# Editing a nanobody against a Nitrospirota tetracyclin repressor-like protein

Target sequence: MLEFGLSDPLRRGCMMTNTVMELAPHEKDIALKVSGRLQMAEEGFFQLLTRAKQEGELAKNKDPRALARVLVTMMQGTIVMIKAGTPADAVRQTAEAALSILE

Starting nanobody: QVQLQESGGGLVQAGGSLRLSCAKSGRSLLALKMGWFRQAPGKEREFVAAINTFTGRTNYADSVKGRFTILRDKGMNTAYLQMNSLEPEDTAVYYCAAGLSFRPGSDVKIFWGQGTQVTVSS

This is the structural model for those sequences.
């Protein structure tokens, strides 16, 4: 799908959102497992962005930890909007805006 | 390591058309955009066109608007430059590029192809 380094963190985040929306409000044990998986997605973005900065693909003034947190947050919000029926064009525009913070 | 391979260059008469292709292979970390630059003899490399391979949004240099069209395939690993109404001033080596940003002054790394010659005769 994506031939960029973003594909694994994006896929991991999508799988987690269905679980959060459906189960996390109902059980403490599920909430703990979901939180752990969201932290794994953040760590995946962080490691990718740190390497990208080291290799010059991300600008020197960017903060990989802060960006990773924003990306996880925006990805979860986008998935909520998809499940709420947001049109595909608006979803693509939102994804582009979210990724533009990396530029 | 990203590799960019151009094809489709050649000799064409003024008023004619050519289509360039660029295939991206290998793995980039954040190279979401593909584009084309060109360099005529004795001149600096200049921006021609870019496309965001994720969204399809395009951007063009003023000198080519209305004549050139940048396209992508659905696999997001190939970009095309359709060049119509070619003029002798379009003669240059055309380079494929990939990266997160092509903006002037950016310190973001750009990956470059080897270049393909386009020659437009009078």
């Amino acid at each position: 799908m994506l031939e960029f380094g973003l594909s694994d963190p994006l896929r991991r985040g999508c799988m987690m959102t269905n679980t959060v929306m459906e189960l996390a409000p109902h059980e403490k044990d599920i909430a703990l497992k979901v939180s752990g998986r969201l932290q794994m997605a953040e760590e995946g973005f962080f490691q990718l962005l740190t390497r990208a900065k080291q290799e010059g693909e991300l600008a020197k003034n960017k903060d990989p930890r802060a960006l990773a947190r924003v990306l996880v947050t925006m990805m979860q919000g986008t998935i909520v909007m998809i499940k709420a029926g947001t049109p595909a064009d608006a979803v693509r525009q939102t994804a582009e805006a979210a990724l533009s913070i990396l530029e | 390591q990203v590799q960019l391979q151009e094809s489709g260059g050649g000799l064409v008469q003024a008023g004619g058309s050519l289509r360039l292709s660029c295939a991206k292979s290998g793995r980039s970390l954040l190279a979401l955009k593909m584009g084309w630059f060109r360099q005529a003899p004795g001149k600096e490399r200049e921006f021609v066109a870019a496309i965001n391979t994720f969204t399809g949004r395009t951007n063009y240099a003023d000198s080519v608007k209305g004549r050139f069209t940048i396209l992508r395939d659905k696999g997001m690993n190939t970009a095309y430059l359709q060049m119509n109404s070619l003029e002798p001033e379009d003669t240059a080596v055309y380079y494929c590029a990939a990266g997160l940003s092509f903006r002037p002054g950016s310190d973001v790394k750009i990956f470059w192809g080897q270049g393909t010659q386009v020659t437009v005769s009078s």

The target was a tetracyclin repressor-like C-terminal domain-containing protein from Nitrospirota, possibly a single domain of it. The site was largely helical, with exposed leucines and several glutamates. At the start, the binder's CDR1 lay against target Leu48, Leu49 and Ala52, CDR2 met target Glu96 and Leu99, and CDR3 followed the target loop from Gly56 to Lys60. Binder Lys33 formed a salt bridge with target Glu103.

All structures and binding outcomes here were predicted by computation, and none was measured. Residues are numbered sequentially along each chain, without an antibody scheme.

## 1. R103K

With R103K in CDR3, the design ranked about level with the start. Arginine and lysine both only grazed target Glu103, so the charge and the contact were preserved. The edit was not kept.

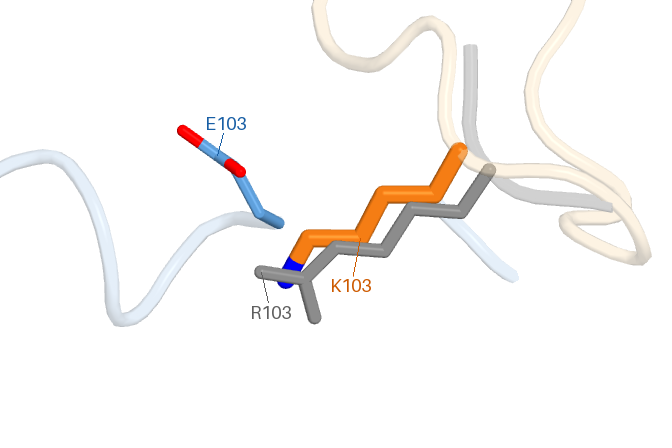
R103K beside target Glu103, with the old side chain in gray, the new one in orange and the target in blue. In every panel, a dashed line is a polar contact in that particular model; the text counts only contacts that most of the models share.

## 2. N52R and F111Y

Pairing N52R in CDR2 with F111Y in CDR3 left the ranking essentially unchanged. Binder Asn52 had scarcely reached target Glu96, whereas Arg52 formed a salt bridge with target Glu103. Binder Tyr111 kept the ring against target Glu57 and added a hydrogen bond. These plausible contacts brought no evident gain, and the starting design stayed.

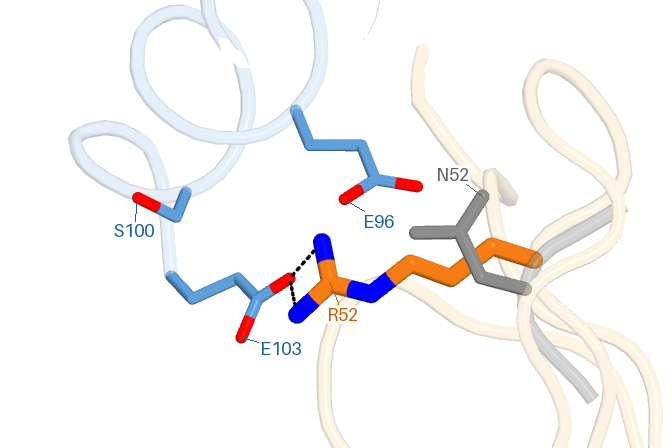
N52R with target Glu96, Ser100 and Glu103.

## 3. T53L, R57S, G99A and R103K

The design carrying T53L, R57S, G99A and R103K scored above the start. In CDR2, Leu53 rested against target Phe4, where threonine had made no lasting contact, and Ser57 replaced arginine's salt bridge to target Glu96 with a hydrogen bond. In CDR3, Ala99 had no steady partner and Lys103 still grazed target Glu103. The added hydrophobic contact may have helped, but no edit could be credited alone. All four were carried forward.

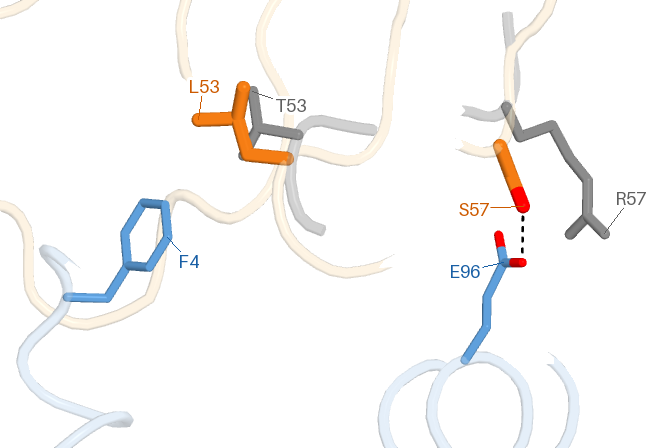
R57S and T53L with target Phe4 and Glu96.

## 4. K109H

K109H in CDR3 ranked far lower than the best design so far and was dropped. Like lysine, histidine lay against target Gly56 and made a backbone-to-backbone hydrogen bond with it. Elsewhere, binder Leu29 lost its packing against target Leu48 and Glu57. The contacts at the edited position did not explain so large a fall.

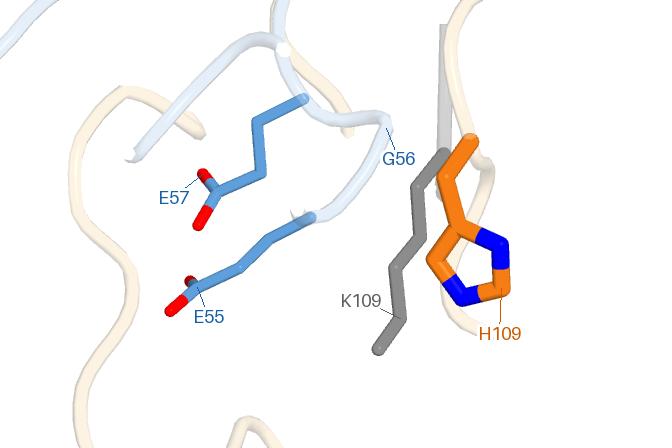
K109H with target Glu55, Gly56 and Glu57.

## 5. A31G and N52R

A31G in CDR1 and N52R in CDR2 together came out ahead in the prediction. The binder shifted, and Arg52, replacing the marginal asparagine contact, lay along target Glu96 and Leu99 and formed salt bridges with target Glu96 and Glu103. Arginine suits such a patch because its long stem can cover a leucine while its charged tip reaches carboxylates.

Binder Gly31 gave up alanine's backbone hydrogen bond to target Glu57 and brushed target Leu99 and Leu102. Binder Leu30 and Thr55 gained contact with target Leu99 and Ala95, respectively, while binder Leu29 lost much of its hold. Glycine may have let the binder settle where arginine could do more than in design 2. Both edits were kept.

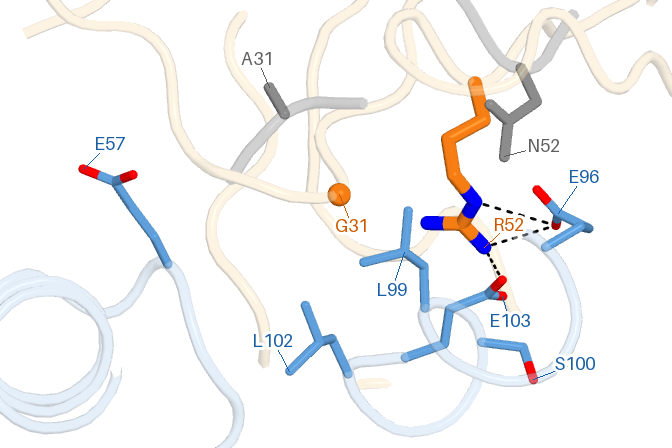
N52R and A31G with target Glu57, Glu96, Leu99, Leu102 and Glu103.

## 6. R27Y and L29Y

The CDR1 edits R27Y and L29Y gave a poorer predicted binder than design 5. Binder Arg27 had touched target Arg51 despite their like charges, while Tyr27 found no steady partner. Binder Tyr29, unlike the loosely placed leucine, spread across target Arg51, Ala52, Glu55 and Glu57. However, the pose moved, and binder Leu30 and Arg52 left target Leu99, which perhaps cost more than the tyrosine supplied. Neither edit was kept.

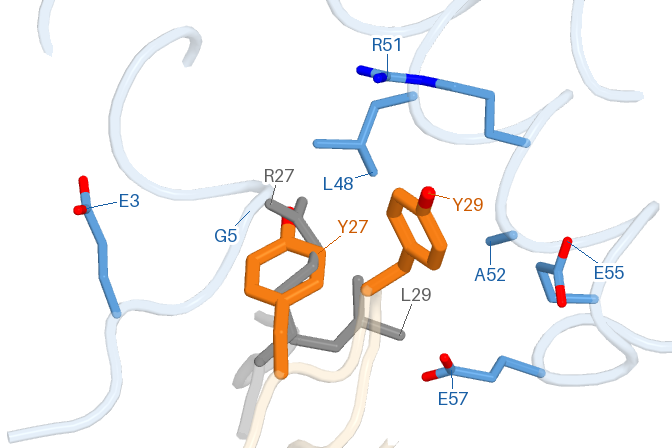
L29Y and R27Y near target Arg51, Ala52, Glu55 and Glu57, with the old binder laid onto the new pose.

## 7. R52D

R52D scored far below the best design so far and was discarded. Aspartate made no stable contact, so the salt bridges to target Glu96 and Glu103 vanished, and in the shifted pose binder Thr55 lost its hydrogen bond to target Glu96. A short, negative side chain was probably a poor match for this acidic surface.

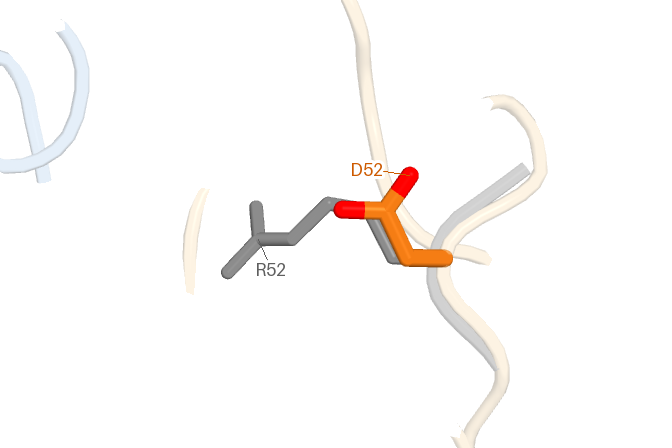
R52D with the old binder laid onto the new pose and no target residue close enough to draw.

## 8. R52I, F54L, L100D and V108I

Combining R52I, F54L, L100D and V108I put the design far behind in the prediction. The binder could not be placed reliably, so its new contacts were unknown. Besides removing the Arg52 salt bridges, the edits altered binder Phe54, which had covered target Leu99, and binder Leu100 and Val108, which had met target Leu58. The loss could not be assigned to any one edit, and none was kept.

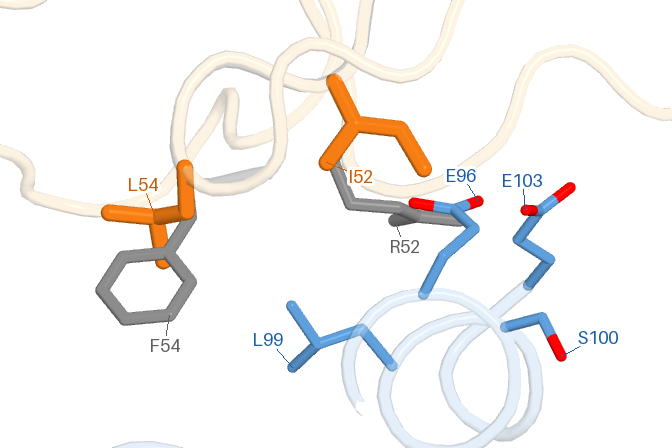
F54L and R52I laid onto the earlier design's pose, with target Glu96, Leu99, Ser100 and Glu103.

## 9. L30F and K109R

L30F with K109R scored about the same as the best design so far. In CDR1, Phe30 retained leucine's contacts with target Phe45 and Leu99 and also reached target Leu48, Leu71 and Leu102. In CDR3, Arg109 preserved the backbone hydrogen bond to target Gly56. Wider hydrophobic contact brought no clear benefit, and design 5 stayed.

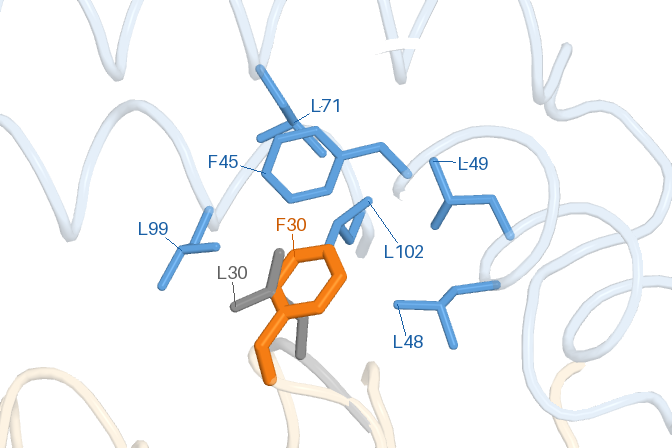
L30F among target Phe45, Leu48, Leu49, Leu71, Leu99 and Leu102.

## 10. R52H and S101Y

With R52H and S101Y, the design was expected to be a much weaker binder. Binder His52 only skimmed target Leu99 and formed no salt bridge, and the pose shifted. In CDR3, Tyr101 lay against target Glu103 as serine had, which made the loss of arginine the likelier cause. Both edits were dropped.

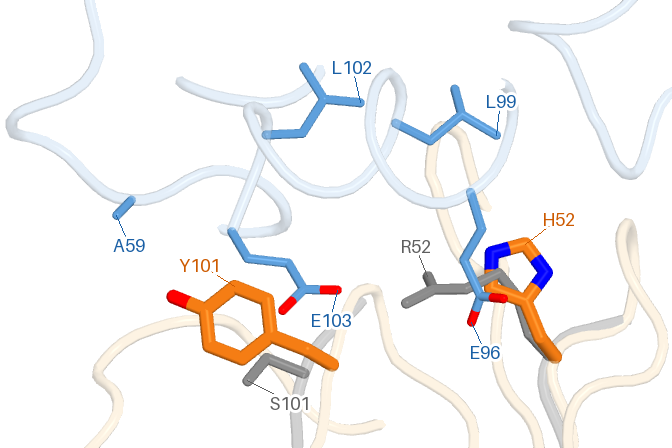
R52H and S101Y near target Glu96, Leu99 and Glu103, with the old binder laid onto the new pose.

## 11. G31D and K103D

G31D and K103D together ranked far lower and were not kept. Binder Asp31 placed a negative charge near target Glu57, and binder Asp103 lost lysine's contact with target Glu103. Binder Arg52 also lost its salt bridge to target Glu96. Repulsion from the acidic site was a reasonable explanation, though the edits were not separated.

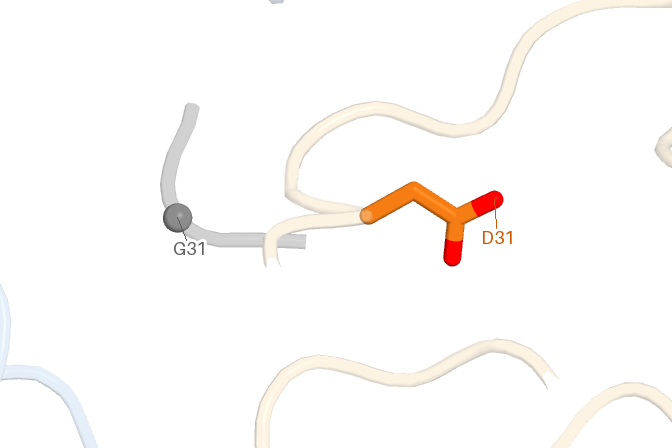
G31D with the old binder laid onto the new pose and no target residue near enough to show.

## 12. K33N and F111L

The pair K33N and F111L came out far behind the best design so far in the prediction. In CDR1, the shorter, neutral Asn33 hardly reached target Glu103, with which lysine had formed a salt bridge. In CDR3, Leu111 lost the ring's contact with target Glu57. Binder Lys103 picked up a salt bridge to target Glu103, apparently too little compensation. Neither edit was retained.

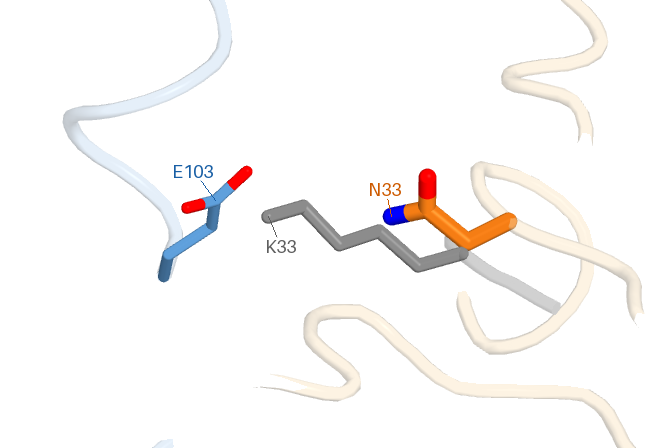
K33N with target Glu103.

## 13. L30F and D107Y

L30F and D107Y made no appreciable difference to the ranking. Binder Phe30 touched target Phe45 and Leu99, as leucine had. In CDR3, Tyr107 gave up aspartate's contact with target Ala59 and its hydrogen bond to the target Lys60 backbone, and merely brushed target Gly56. Those aspartate contacts seemed dispensable in this combination. Design 5 remained the best design so far.

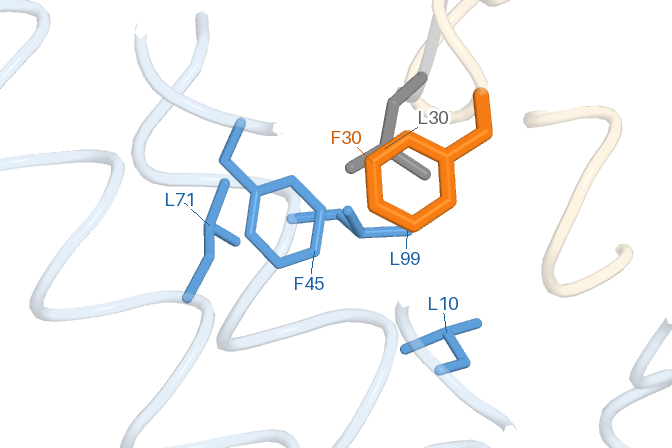
L30F with target Leu10, Phe45, Leu71 and Leu99.

## 14. R52G and F54I

R52G with F54I produced a much poorer predicted binder, which was set aside. Neither new CDR2 residue held a steady contact, so the salt bridges and the aromatic cover on target Leu99 disappeared together. As the pose moved, binder Leu30 also left that leucine. The binder had probably lost its anchorage on this helix.

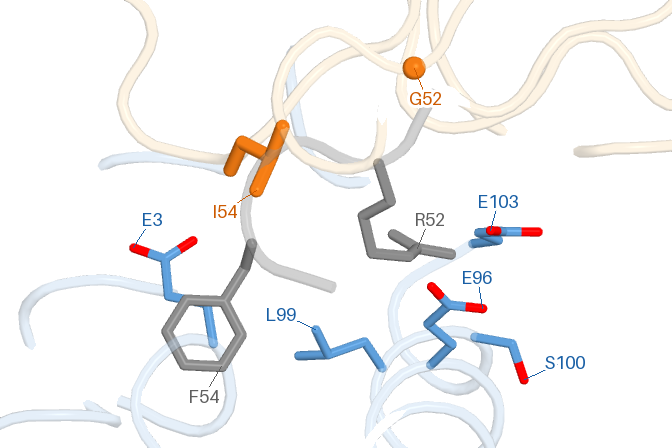
R52G and F54I with target Glu96, Leu99, Ser100 and Glu103.

## 15. R52H

On its own, R52H scored far below the best design so far and was rejected. Histidine made only glancing contact with target Glu96 and Leu99, and the binder shifted again. This edit was therefore enough for a fall like that of design 10. Shorter and mostly uncharged, histidine presumably could not bridge the target glutamates.

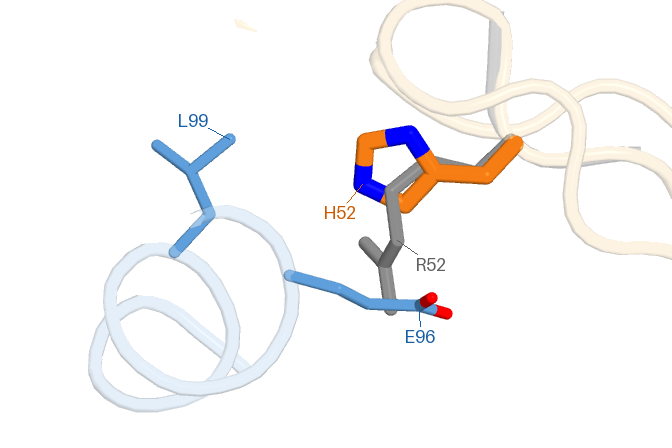
R52H near target Glu96 and Leu99, with the old binder laid onto the new pose.

## 16. S57N

S57N in CDR2 ranked roughly even with the best design so far. Asparagine sat against target Glu96 just as serine had, suggesting that either small polar residue fitted. Serine was retained.

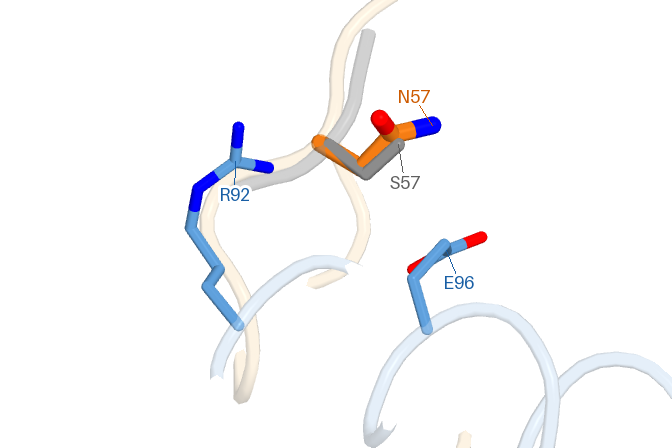
S57N with target Arg92 and Glu96.

## 17. R52Y

The R52Y design was expected to be a far weaker binder. Tyrosine still leaned on target Glu96, but the salt bridges and the contact with target Leu99 were gone, and the pose changed. Bulk alone apparently could not replace arginine's reach and positive charge, in line with the other replacements here. Arginine stayed.

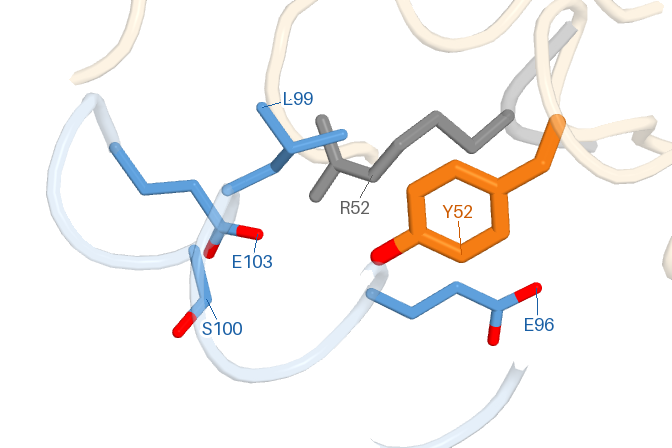
R52Y with target Glu96, Leu99, Ser100 and Glu103.

## 18. F111Y

F111Y ranked higher than design 5 and was carried forward. Binder Tyr111 kept the ring against target Glu57 and added a hydrogen bond, the likely source of the gain, since a tyrosine hydroxyl is a good donor. Binder Leu100 also gained contact with target Glu57, binder Leu30 traded target Leu99 for Leu49, and binder Asp107 left target Ala59. The same hydrogen bond had appeared in design 2 without a gain, so its value may have depended on the surrounding sequence.

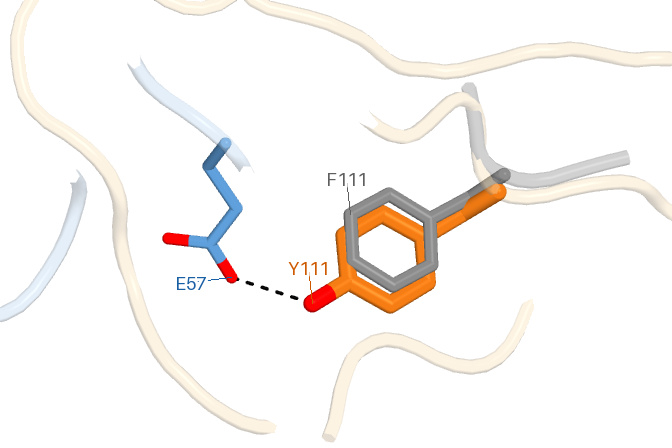
F111Y with target Glu57.

## 19. T55G

T55G in CDR2 scored below design 18 and was not kept. Threonine had nestled against target Ala95 and Glu96 and hydrogen-bonded to the latter, whereas glycine only grazed target Arg92 and Glu96. Binder Arg52 also slipped off target Leu99, suggesting that threonine helped seat CDR2.

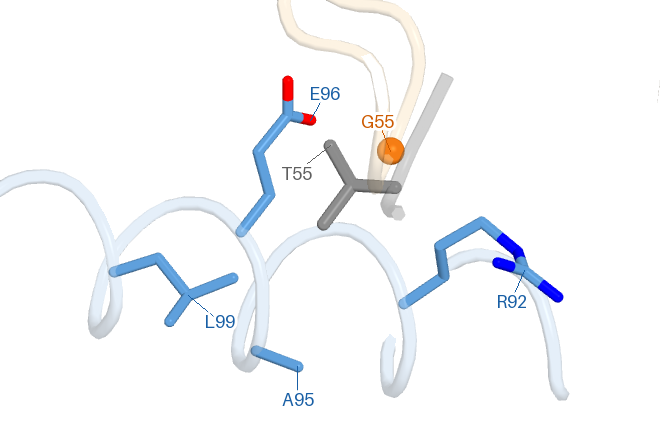
T55G with target Arg92, Ala95, Glu96 and Leu99.

## The overall best and what the target wants

Design 18 was the best overall and ranked far higher than the start. It carried A31G, N52R, T53L, R57S, G99A, R103K and F111Y, and its interface was predicted with confidence.

Final nanobody: QVQLQESGGGLVQAGGSLRLSCAKSGRSLLGLKMGWFRQAPGKEREFVAAIRLFTGSTNYADSVKGRFTILRDKGMNTAYLQMNSLEPEDTAVYYCAAALSFKPGSDVKIYWGQGTQVTVSS

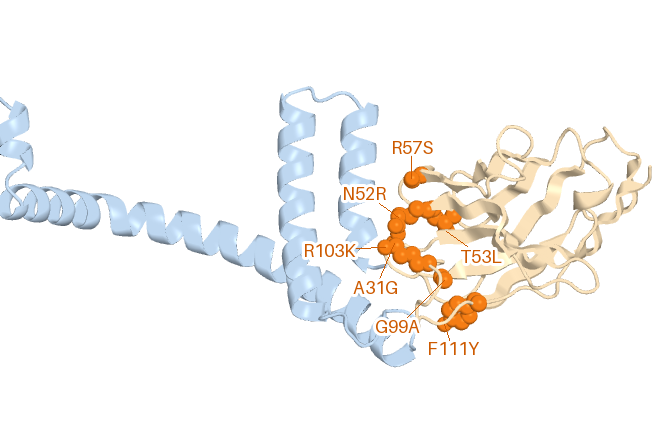
The final complex, with the target in pale blue, the binder in pale orange and side chains that differ from the start as orange spheres.

The predictions favor a binder that meets the target's glutamates with long, positive side chains. The clearest case is binder Arg52, which, in designs with Gly31, spans target Glu96 and Glu103 while covering target Leu99. Binder Lys33 also pairs with target Glu103, though it was never edited alone. Side chains that both pack and donate a hydrogen bond are favored too: binder Thr55 at target Glu96, and binder Tyr111 at target Glu57.

Binder Leu30, Phe54, Leu100 and Val108 supply hydrophobic contact, with no evident gain from a larger residue at position 30, and binder position 57 accepts serine or asparagine. The predictions disfavor neutral or acidic replacements for binder Arg52, glycine at 55 and histidine at 109. On the evidence of paired edits, they also argue against aspartates at binder positions 31 and 103, tyrosines at 27 and 29, and removing the charge at 33 together with the ring at 111.